# Editing an antibody against a DUF1330 domain-containing protein

The target was a DUF1330 domain-containing protein from Pseudomonadota.

Target sequence: MKKGYIIASVNVSDPEAYSTYAQASAIALKANQGIALAKGGQQQILEGMAGARSVILEFPSYALAVAYYQSIEYQTAKGHRLNAAVANIIAVEGS

Starting antibody Fv: VH: EVQLVQSGAEVKKPGESLKISCKGSGYTINGLNVGWVRQMPGKGLEWMGLIRTSNSRIEYSPSFQGQVTISADKSITTAYLQWSSLKASDTAMYYCARFYFDDNGLKDSWGQGTLVTVSS VL: DIVMTQTPLSSPVTLGQPASISCRSSQSLEDDFLPDQLSWLQQRPGQPPRLLIYEASNRSSGVPDRFSGSGAGTDFTLKISRVEAEDVGVYYCMQTYQKPYTFGGGTKVEIK

Co-folded model of the target and the binder:
């Protein structure tokens, strides 16, 4: 089965609130069998625009990637980042 | 740019009350966390707790729960640390601090400190 | 609570020589979503603390490149490649991963 991915480009302004969000969202990640492949490590913008950090999450399927974002657990966690970060988040089916 | 200005030094007796302040400028402290740190004379740093002023969320270190009150007044962008009954062991320097990201990474702003002396 | 243990307690150093400060946490600071939430602060005599390093290895803006942070999980190190007179003060590690936030006991850097 093709994997699913969440790819996020993020600018954080409030680190305490963002940390609360990140730790709270781990419940939704585990519930949808997700794992983090990248979580704000070193990056270089090679072309175009991106946020200051990137997050890549892998799920067993595209449907589970979307379910993660749509879950009550994730949407509750998201409340913590509303004034703490600006994020561009997409779900992508793998090959 | 965020600046934090604290109220002046205090000399108090045991049993007296005290409220010290930390006023933010630059960006308002609305929607921002302001933390409090204690430094006893000749000792290290201790995190006391924080307040998020946008929703009045307050979190205390267990060591300070019930010992102090953290509060804020959003209308004047000011956070407070308050004792109802001071003890000699409350003698310390108290800092307020804020950590935030900008385009250049994580930044810190610290108040200049408020020295509280509690002696009979 | 996560206990942060710093060594050494005092680091007398000859000007221009390196200094190395260790910080160990009682629990791993690794997270599924976050870089290690470990910071290094400098407190010069009579001054408030100042951020040097965040997320274990990132220098805050305006911090000289002679300061570097490394480590992960439970073991972290701050290095000063060539100590200058202005580096005298007390250095603290601080974890901001789990509340309550906690500091190491401090390391005094002084010129011998």
């Amino acid at each position: 089965m093709k994997k699913g991915y969440i790819i996020a480009s993020v600018n954080v302004s409030d680190p305490e609130a963002y940390s609360t969000y990140a730790q709270a969202s781990a419940i939704a990640l585990k519930a949808n069998q997700g794992i983090a492949l990248a979580k704000g490590g070193q990056q270089q913008i090679l072309e175009g625009m991106a946020g200051a950090r990137s997050v890549i999450l892998e799920f067993p399927s595209y449907a589970l990637a979307v379910a993660y974002y749509q879950s009550i657990e994730y949407q509750t966690a998201k409340g913590h980042r509303l004034n703490a970060a600006v994020a561009n988040i997409i779900a992508v089916e793998g090959s | 740019e965020v600046q934090l200005v604290q109220s002046g030094a205090e000399v108090k007796k045991p049993g007296e009350s005290l409220k010290i302040s930390c006023k933010g400028s630059g960006y308002t402290i609305n929607g921002l966390n302001v933390g409090w740190v204690r430094q006893m004379p000749g000792k290290g740093l201790e995190w006391m707790g924080l307040i998020r002023t946008s929703n009045s969320r307050i979190e205390y270190s267990p060591s300070f729960q019930g010992q102090v009150t953290i509060s804020a007044d959003k209308s004047i962008t000011t956070a407070y640390l308050q004792w109802s009954s001071l003890k000699a062991s409350d003698t310390a320097m108290y800092y307020c601090a804020r950590f935030y990201f900008d385009d250049n990474g994580l930044k810190d702003s610290w108040g200049q400190g408020t020295l509280v002396t509690v002696s009979s | 609570d996560i206990v942060m243990t710093q060594t050494p307690l005092s680091s007398p150093v000859t000007l221009g020589q390196p200094a190395s400060i260790s910080c160990r946490s009682s629990q791993s600071l690794e997270d599924d979503f976050l870089p290690d939430q470990l910071s290094w602060l400098q407190q010069r005599p009579g001054q408030p603390p100042r951020l040097l390093i965040y997320e274990a290895s990132n220098r805050s803006s305006g911090v000289p490149d002679r300061f570097s942070g490394s480590g992960a999980g439970t073991d972290f190190t701050l290095k000063i490649s060539r100590v200058e007179a202005e580096d005298v003060g007390v250095y603290y590690c601080m974890q901001t991963y789990q509340k309550p936030y906690t500091f190491g006991g401090g390391t005094k850097v002084e010129i011998k």

All structures and outcomes below were predicted by computation, and none was measured in the laboratory.

## Step 1

Together, L:p.Leu34Met and L:p.Pro35Asn gave a large predicted loss, so the starting design remained the current lead. (H: and L: mark the antibody's heavy and light chains, unprefixed residues are the target's, and each chain is numbered sequentially.)

In the CDR-L1 loop, L:Leu34 had rested against Tyr18, Ser19 and Ala22 of a target helix, while L:Pro35 grazed Lys39, Gly40 and Arg53. The variant could not be placed reliably on the target. Losing proline's rigidity may have loosened the loop, but the edits were not separated.

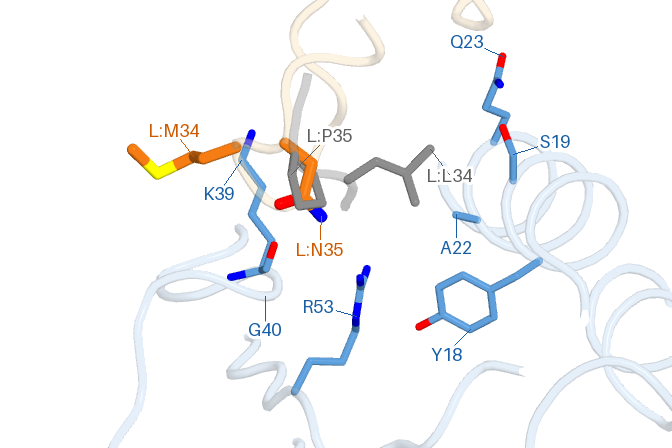
L:p.Leu34Met and L:p.Pro35Asn, overlaid on the earlier pose near Tyr18, Ser19 and Gly40, with old side chains gray, new ones orange and target residues blue. Each close-up shows one of several predicted models, with close polar atoms joined by dashes; the discussion ignores those that don't recur across predictions.

## Step 2

The combination of H:p.Gly31Asn, L:p.Asp31Leu and L:p.Leu34Met was computed to be favorable, and all three edits entered the current lead.

L:Leu31 kept the aspartate's backbone hydrogen bond to Lys39 and added packing against Ser19 and Gln23, suggesting that an uncharged side chain could lie comfortably along this helix. L:Met34 held Tyr18 and Ser19 but not Ala22, and H:Asn31 in CDR-H1 only brushed Asn83. Elsewhere, L:Pro35 settled against Gly40 and L:Lys99 gained a hydrogen bond to Thr20. No single edit could be credited.

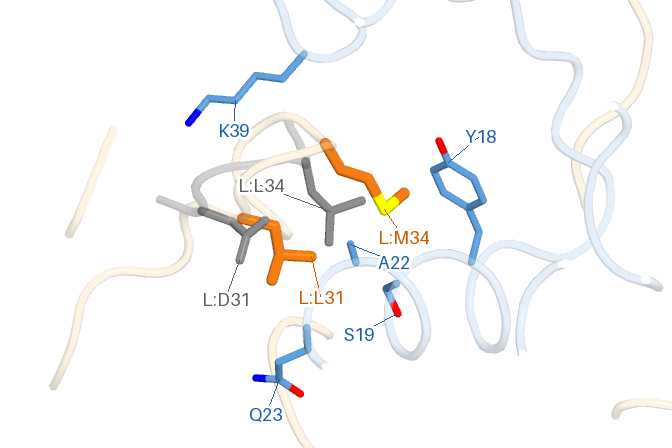
L:p.Leu34Met and L:p.Asp31Leu beside Tyr18, Ser19, Gln23 and Lys39.

## Step 3

H:p.Phe101Arg with L:p.Leu31Thr was expected to hurt badly, and neither edit was kept.

H:Phe101 in CDR-H3 had covered Val12, Pro15 and Arg53, with a backbone hydrogen bond to Ser13. No dependable pose emerged for the variant. Charged arginine was plausibly a poor partner for valine and proline, although threonine may also have given up the packing of L:Leu31.

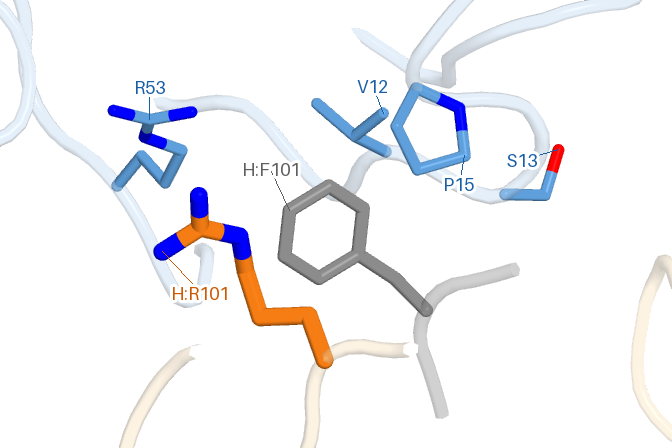
H:p.Phe101Arg among Val12, Ser13, Pro15 and Arg53.

## Step 4

Pairing L:p.Leu31Tyr with L:p.Met34Glu was computed to be strongly unfavorable, leaving the current lead unchanged.

Between them, the old residues had touched Tyr18, Ser19 and Gln23; where their replacements sat was uncertain. Glutamate may have paid a price for shedding water beside Tyr18, or the new tyrosine may have crowded the helix.

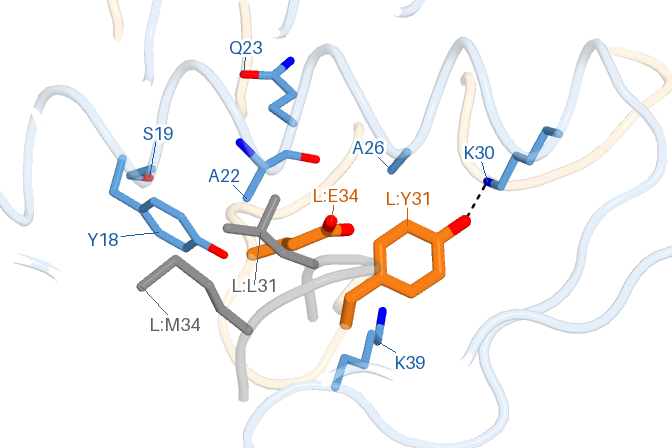
L:p.Leu31Tyr and L:p.Met34Glu near Tyr18, Ser19, Gln23 and Lys39.

## Step 5

L:p.Met34Asp and the framework edit L:p.Tyr54Asp brought a large predicted loss and were discarded.

The variant found no convincing orientation. Because L:Tyr54 had only skimmed Arg53, whereas L:Met34 lay against Tyr18 and Ser19, the acid at L:34 seemed the likelier problem. That reading agreed with step 4, though neither step isolated it.

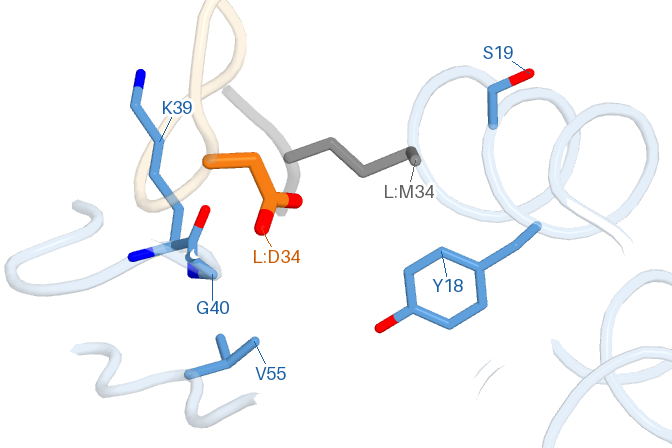
L:p.Met34Asp, superimposed on the earlier pose beside Tyr18, Ser19 and Val55.

## Step 6

L:p.Asp32Leu, L:p.Phe33Trp and L:p.Gln98Lys were jointly computed to be highly unfavorable, so the current lead stood.

L:Phe33 had contacted Tyr21, Ala22, Ser25 and Leu57. Tryptophan reached further, to strand residues Ile6, Ala8, Val55 and Ile89, and made hydrogen bonds with Tyr18, Tyr21 and Tyr68. L:Leu32 added Ser25 and Leu57 to the existing Leu29 contact, while L:Lys98 in CDR-L3 stayed peripheral.

Meanwhile, H:Phe101 lost its Ser13 hydrogen bond and Arg53 contact, and L:Lys99 lost its bond to Thr20. These mixed changes did not clearly explain so large a loss.

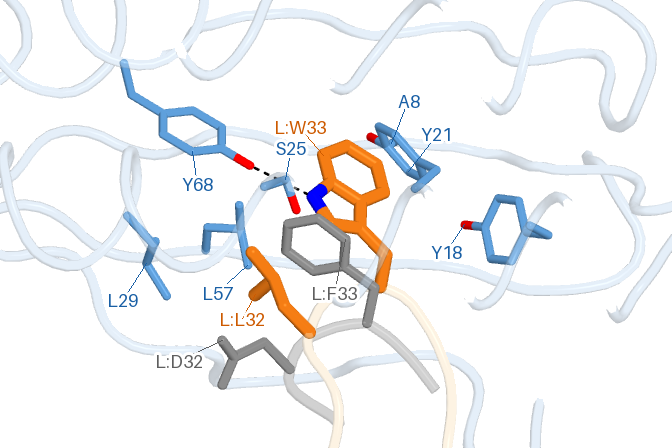
L:p.Phe33Trp and L:p.Asp32Leu with Tyr18, Tyr21, Leu29, Leu57 and Tyr68.

## Step 7

H:p.Gly105Arg and L:p.Phe33Trp produced a large predicted gain, and both joined the current lead.

Like phenylalanine, L:Trp33 touched Tyr21, Ala22 and Leu57, but it left Ser25 and extended to Ile6, Ala8, Tyr18, Val55 and Ile89. It also made a backbone hydrogen bond with Tyr18 and a hydrogen bond to Tyr68. Its larger ring system, carrying an NH donor, appeared to suit this mostly hydrophobic pocket between helix and strands.

Neither glycine nor arginine at H:105 in CDR-H3 engaged the target steadily, but neighboring H:Asn104 gained contact with Ala52, so an indirect contribution was possible. H:Phe101 again lost its Ser13 bond, and L:Leu31 left Ser19. The contrast with step 6 showed how much tryptophan's accompanying edits mattered.

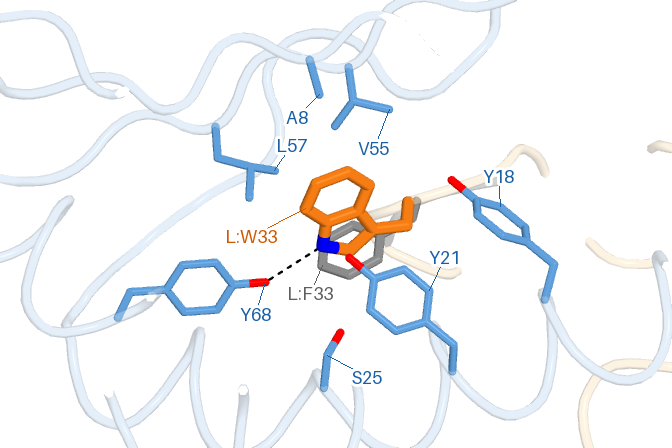
L:p.Phe33Trp amid Ala8, Tyr18, Tyr21, Val55, Leu57 and Tyr68.

## Step 8

The set H:p.Asn31Lys, L:p.Leu31Ala and L:p.Pro35Arg was predicted to be roughly neutral and was not adopted.

L:Ala31 gave up Gln23 but kept Ala22 and the backbone bond to Lys39. L:Arg35 exchanged proline's Gly40 contact for Lys39 and Gly41, including a bond between its backbone and that of Lys39. H:31 remained without a steady partner. New hydrogen bonds to Ser19 and a salt bridge from H:Arg52 to Asp14 may have offset the lost packing.

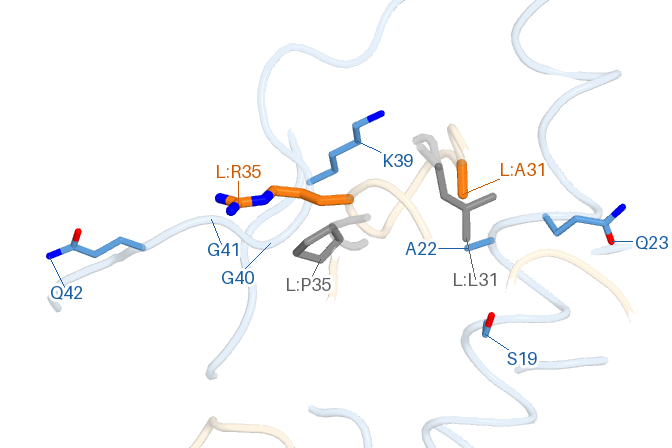
L:p.Leu31Ala and L:p.Pro35Arg alongside Ala22, Gln23, Lys39 and Gly41.

## Step 9

Combining H:p.Asn31Lys, H:p.Phe101Gly and L:p.Asp32Leu was expected to hurt, and the current lead was retained.

Glycine removed the ring that had covered Val12, Ser13 and Pro15. H:Tyr100 and H:Asn104 partly filled in, but H:Leu106 left Pro15 and H:Asn33 lost its hydrogen bond to Asp14. L:Leu32 kept Leu29, traded Ala36 for Ser25 and Ala26, and formed a backbone bond with Ala22. The heavy-chain losses may have outweighed these additions.

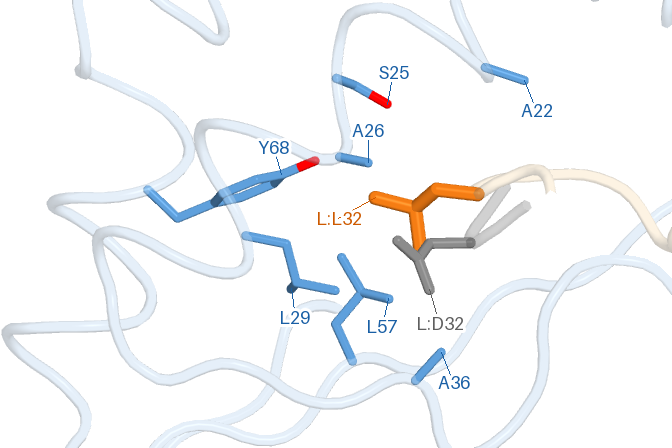
L:p.Asp32Leu next to Ala22, Ser25, Ala26 and Leu29.

## Step 10

With H:p.Asn104Leu and L:p.Trp33Phe came a large predicted loss; both were dropped.

H:Asn104 had leaned on Ala52, and L:Trp33 had filled the pocket. The new complex was too uncertain to read. Returning to phenylalanine probably sacrificed depth and hydrogen bonding, but earlier designs had held a pose with it, so the heavy-chain edit could also have mattered.

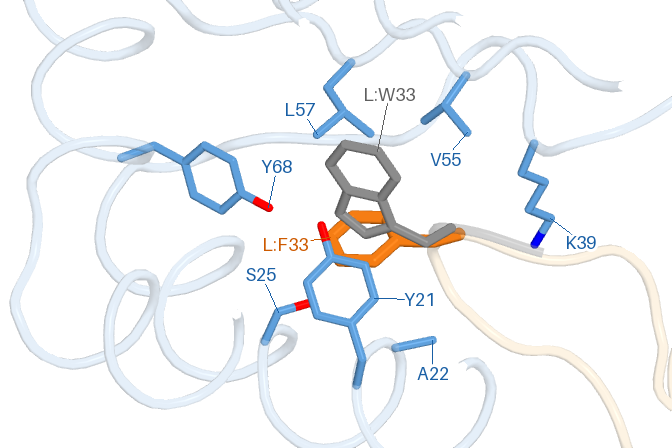
L:p.Trp33Phe near Tyr21, Val55, Leu57 and Tyr68.

## Step 11

L:p.Leu31Trp plus L:p.Pro35Asn was computed to be very unfavorable and was not carried forward.

Leucine had met Ala22 and Gln23, and proline had met Gly40, but no trustworthy placement was found for the variant. Tryptophan may have been too bulky against the helix, and asparagine may have altered the loop's shape.

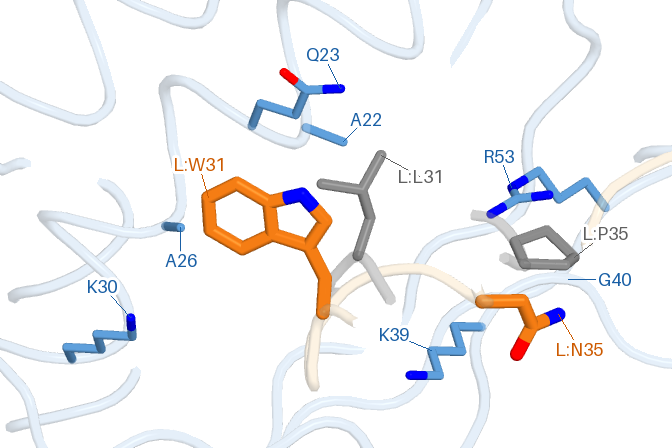
L:p.Leu31Trp and L:p.Pro35Asn with Ala22, Gln23, Lys39 and Gly40.

## Step 12

H:p.Asn33Tyr and L:p.Tyr54Arg were expected to hurt severely, so the current lead stayed.

In CDR-H1, tyrosine replaced asparagine's hydrogen bond to Asp14 with a glancing touch on Glu16. L:54, previously without a steady contact, now put a positive charge near Arg53. Packing on Pro15 and Glu16 also thinned. The missing bond, lost packing and likely repulsion seemed to outweigh new polar contacts with Asn11, Asp14 and Gln23.

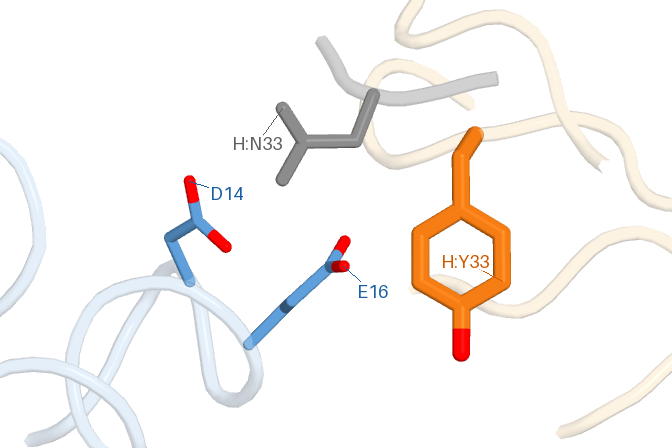
H:p.Asn33Tyr beside Asp14 and Glu16.

## Step 13

For H:p.Arg57Lys, H:p.Phe99Leu and L:p.Trp33Tyr, the predicted loss was large, and none was kept.

L:Tyr33 formed hydrogen bonds to Ser25 and Tyr68 but no longer reached Ile6, Ala8, Val55 or Ile89, suggesting that polar bonds could not substitute for filling the pocket. The heavy-chain positions lost only faint contacts with His80 and Pro15, although H:Leu106 also slipped off Pro15.

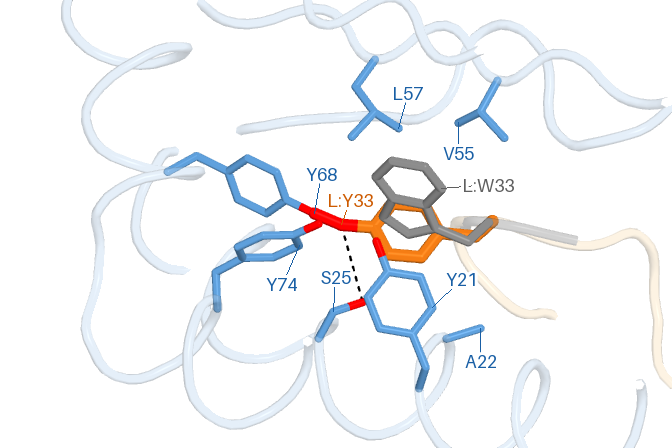
L:p.Trp33Tyr among Tyr21, Ser25, Leu57 and Tyr68.

## Step 14

The CDR-L1 edits L:p.Glu30Gln, L:p.Leu31Arg and L:p.Pro35Ala were computed to be strongly unfavorable and were set aside.

L:Glu30 had grazed Lys39, L:Leu31 had bonded to it through the backbone, and L:Pro35 had rested on Gly40. The variant lacked a reliable pose. A more positive loop near Lys39 was one possible cause.

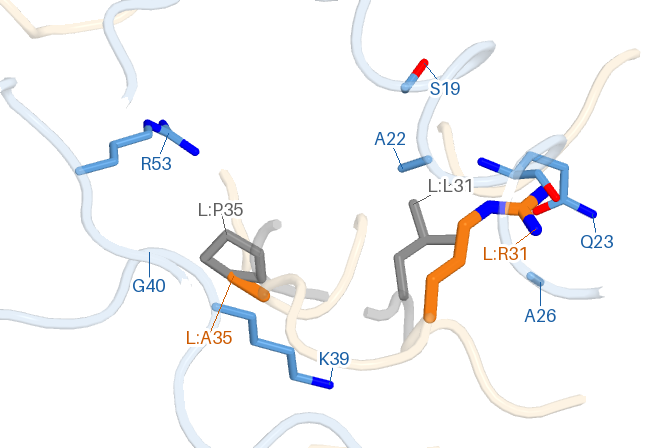
L:p.Leu31Arg and L:p.Pro35Ala, overlaid on the earlier pose by Ala22, Gln23, Lys39 and Gly40.

## Step 15

L:p.Pro35Arg with L:p.Tyr97Leu gave a large predicted loss, and the current lead held.

The old residues had touched Gly40 and Gln23, respectively; the new contacts could not be established. Since L:Arg35 had been tolerated in step 8, suspicion fell on removing the CDR-L3 tyrosine, though that earlier tolerance may have depended on the accompanying edits.

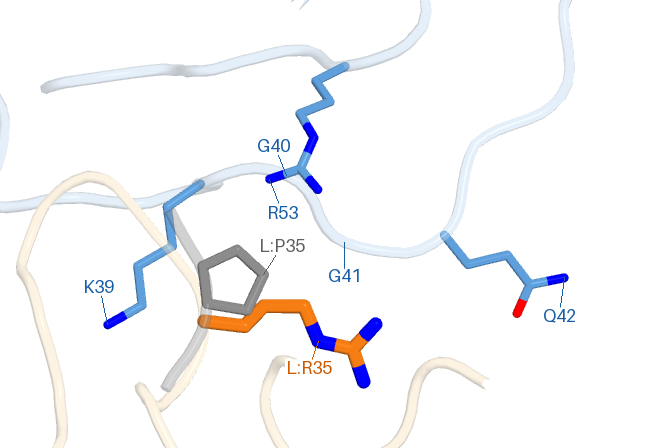
L:p.Pro35Arg, superimposed on the earlier pose near Lys39, Gly40, Gly41 and Arg53.

## What the predictions favored

The best design came from step 7 and carried H:p.Gly31Asn, H:p.Gly105Arg, L:p.Asp31Leu, L:p.Phe33Trp and L:p.Leu34Met. It represented a large predicted gain over the start, with a moderately confident interface.

Final sequence: VH: EVQLVQSGAEVKKPGESLKISCKGSGYTINNLNVGWVRQMPGKGLEWMGLIRTSNSRIEYSPSFQGQVTISADKSITTAYLQWSSLKASDTAMYYCARFYFDDNRLKDSWGQGTLVTVSS VL: DIVMTQTPLSSPVTLGQPASISCRSSQSLELDWMPDQLSWLQQRPGQPPRLLIYEASNRSSGVPDRFSGSGAGTDFTLKISRVEAEDVGVYYCMQTYQKPYTFGGGTKVEIK

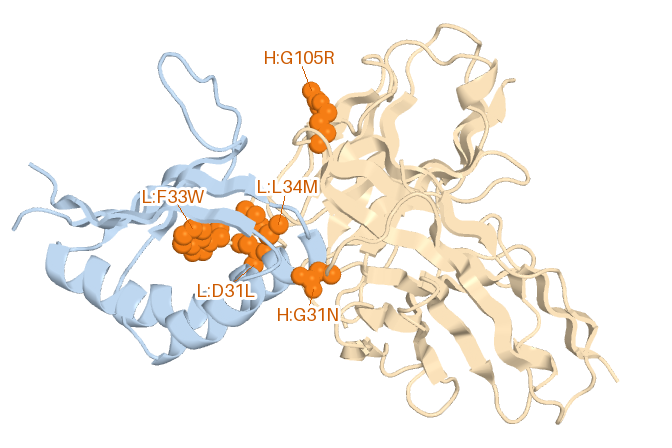
The final complex, with the target pale blue, the antibody pale orange and side chains differing from the start as orange spheres.

The predictions favored tryptophan at L:33, reaching past the helix into the hydrophobic strands. Around it, they favored moderately sized nonpolar residues, L:Leu31 and L:Met34, with L:Asp32, L:Pro35 and aromatic L:Tyr97 retained. Hydrophobic H:Phe101 and H:Leu106 covered the Pro15 patch, while small, polar H:Asn33 bonded to Asp14. Opposite charges completed the interface: H:Arg52 and L:Lys99 paired with Glu16, and L:Glu55 with Arg53.

The predictions disfavored designs with acids at L:34, bulky residues at L:31, leucine at L:32, smaller rings at L:33, asparagine at L:35, no ring at H:101, or a positive charge at L:54 beside Arg53. Because every step combined edits, each of these preferences remained an inference.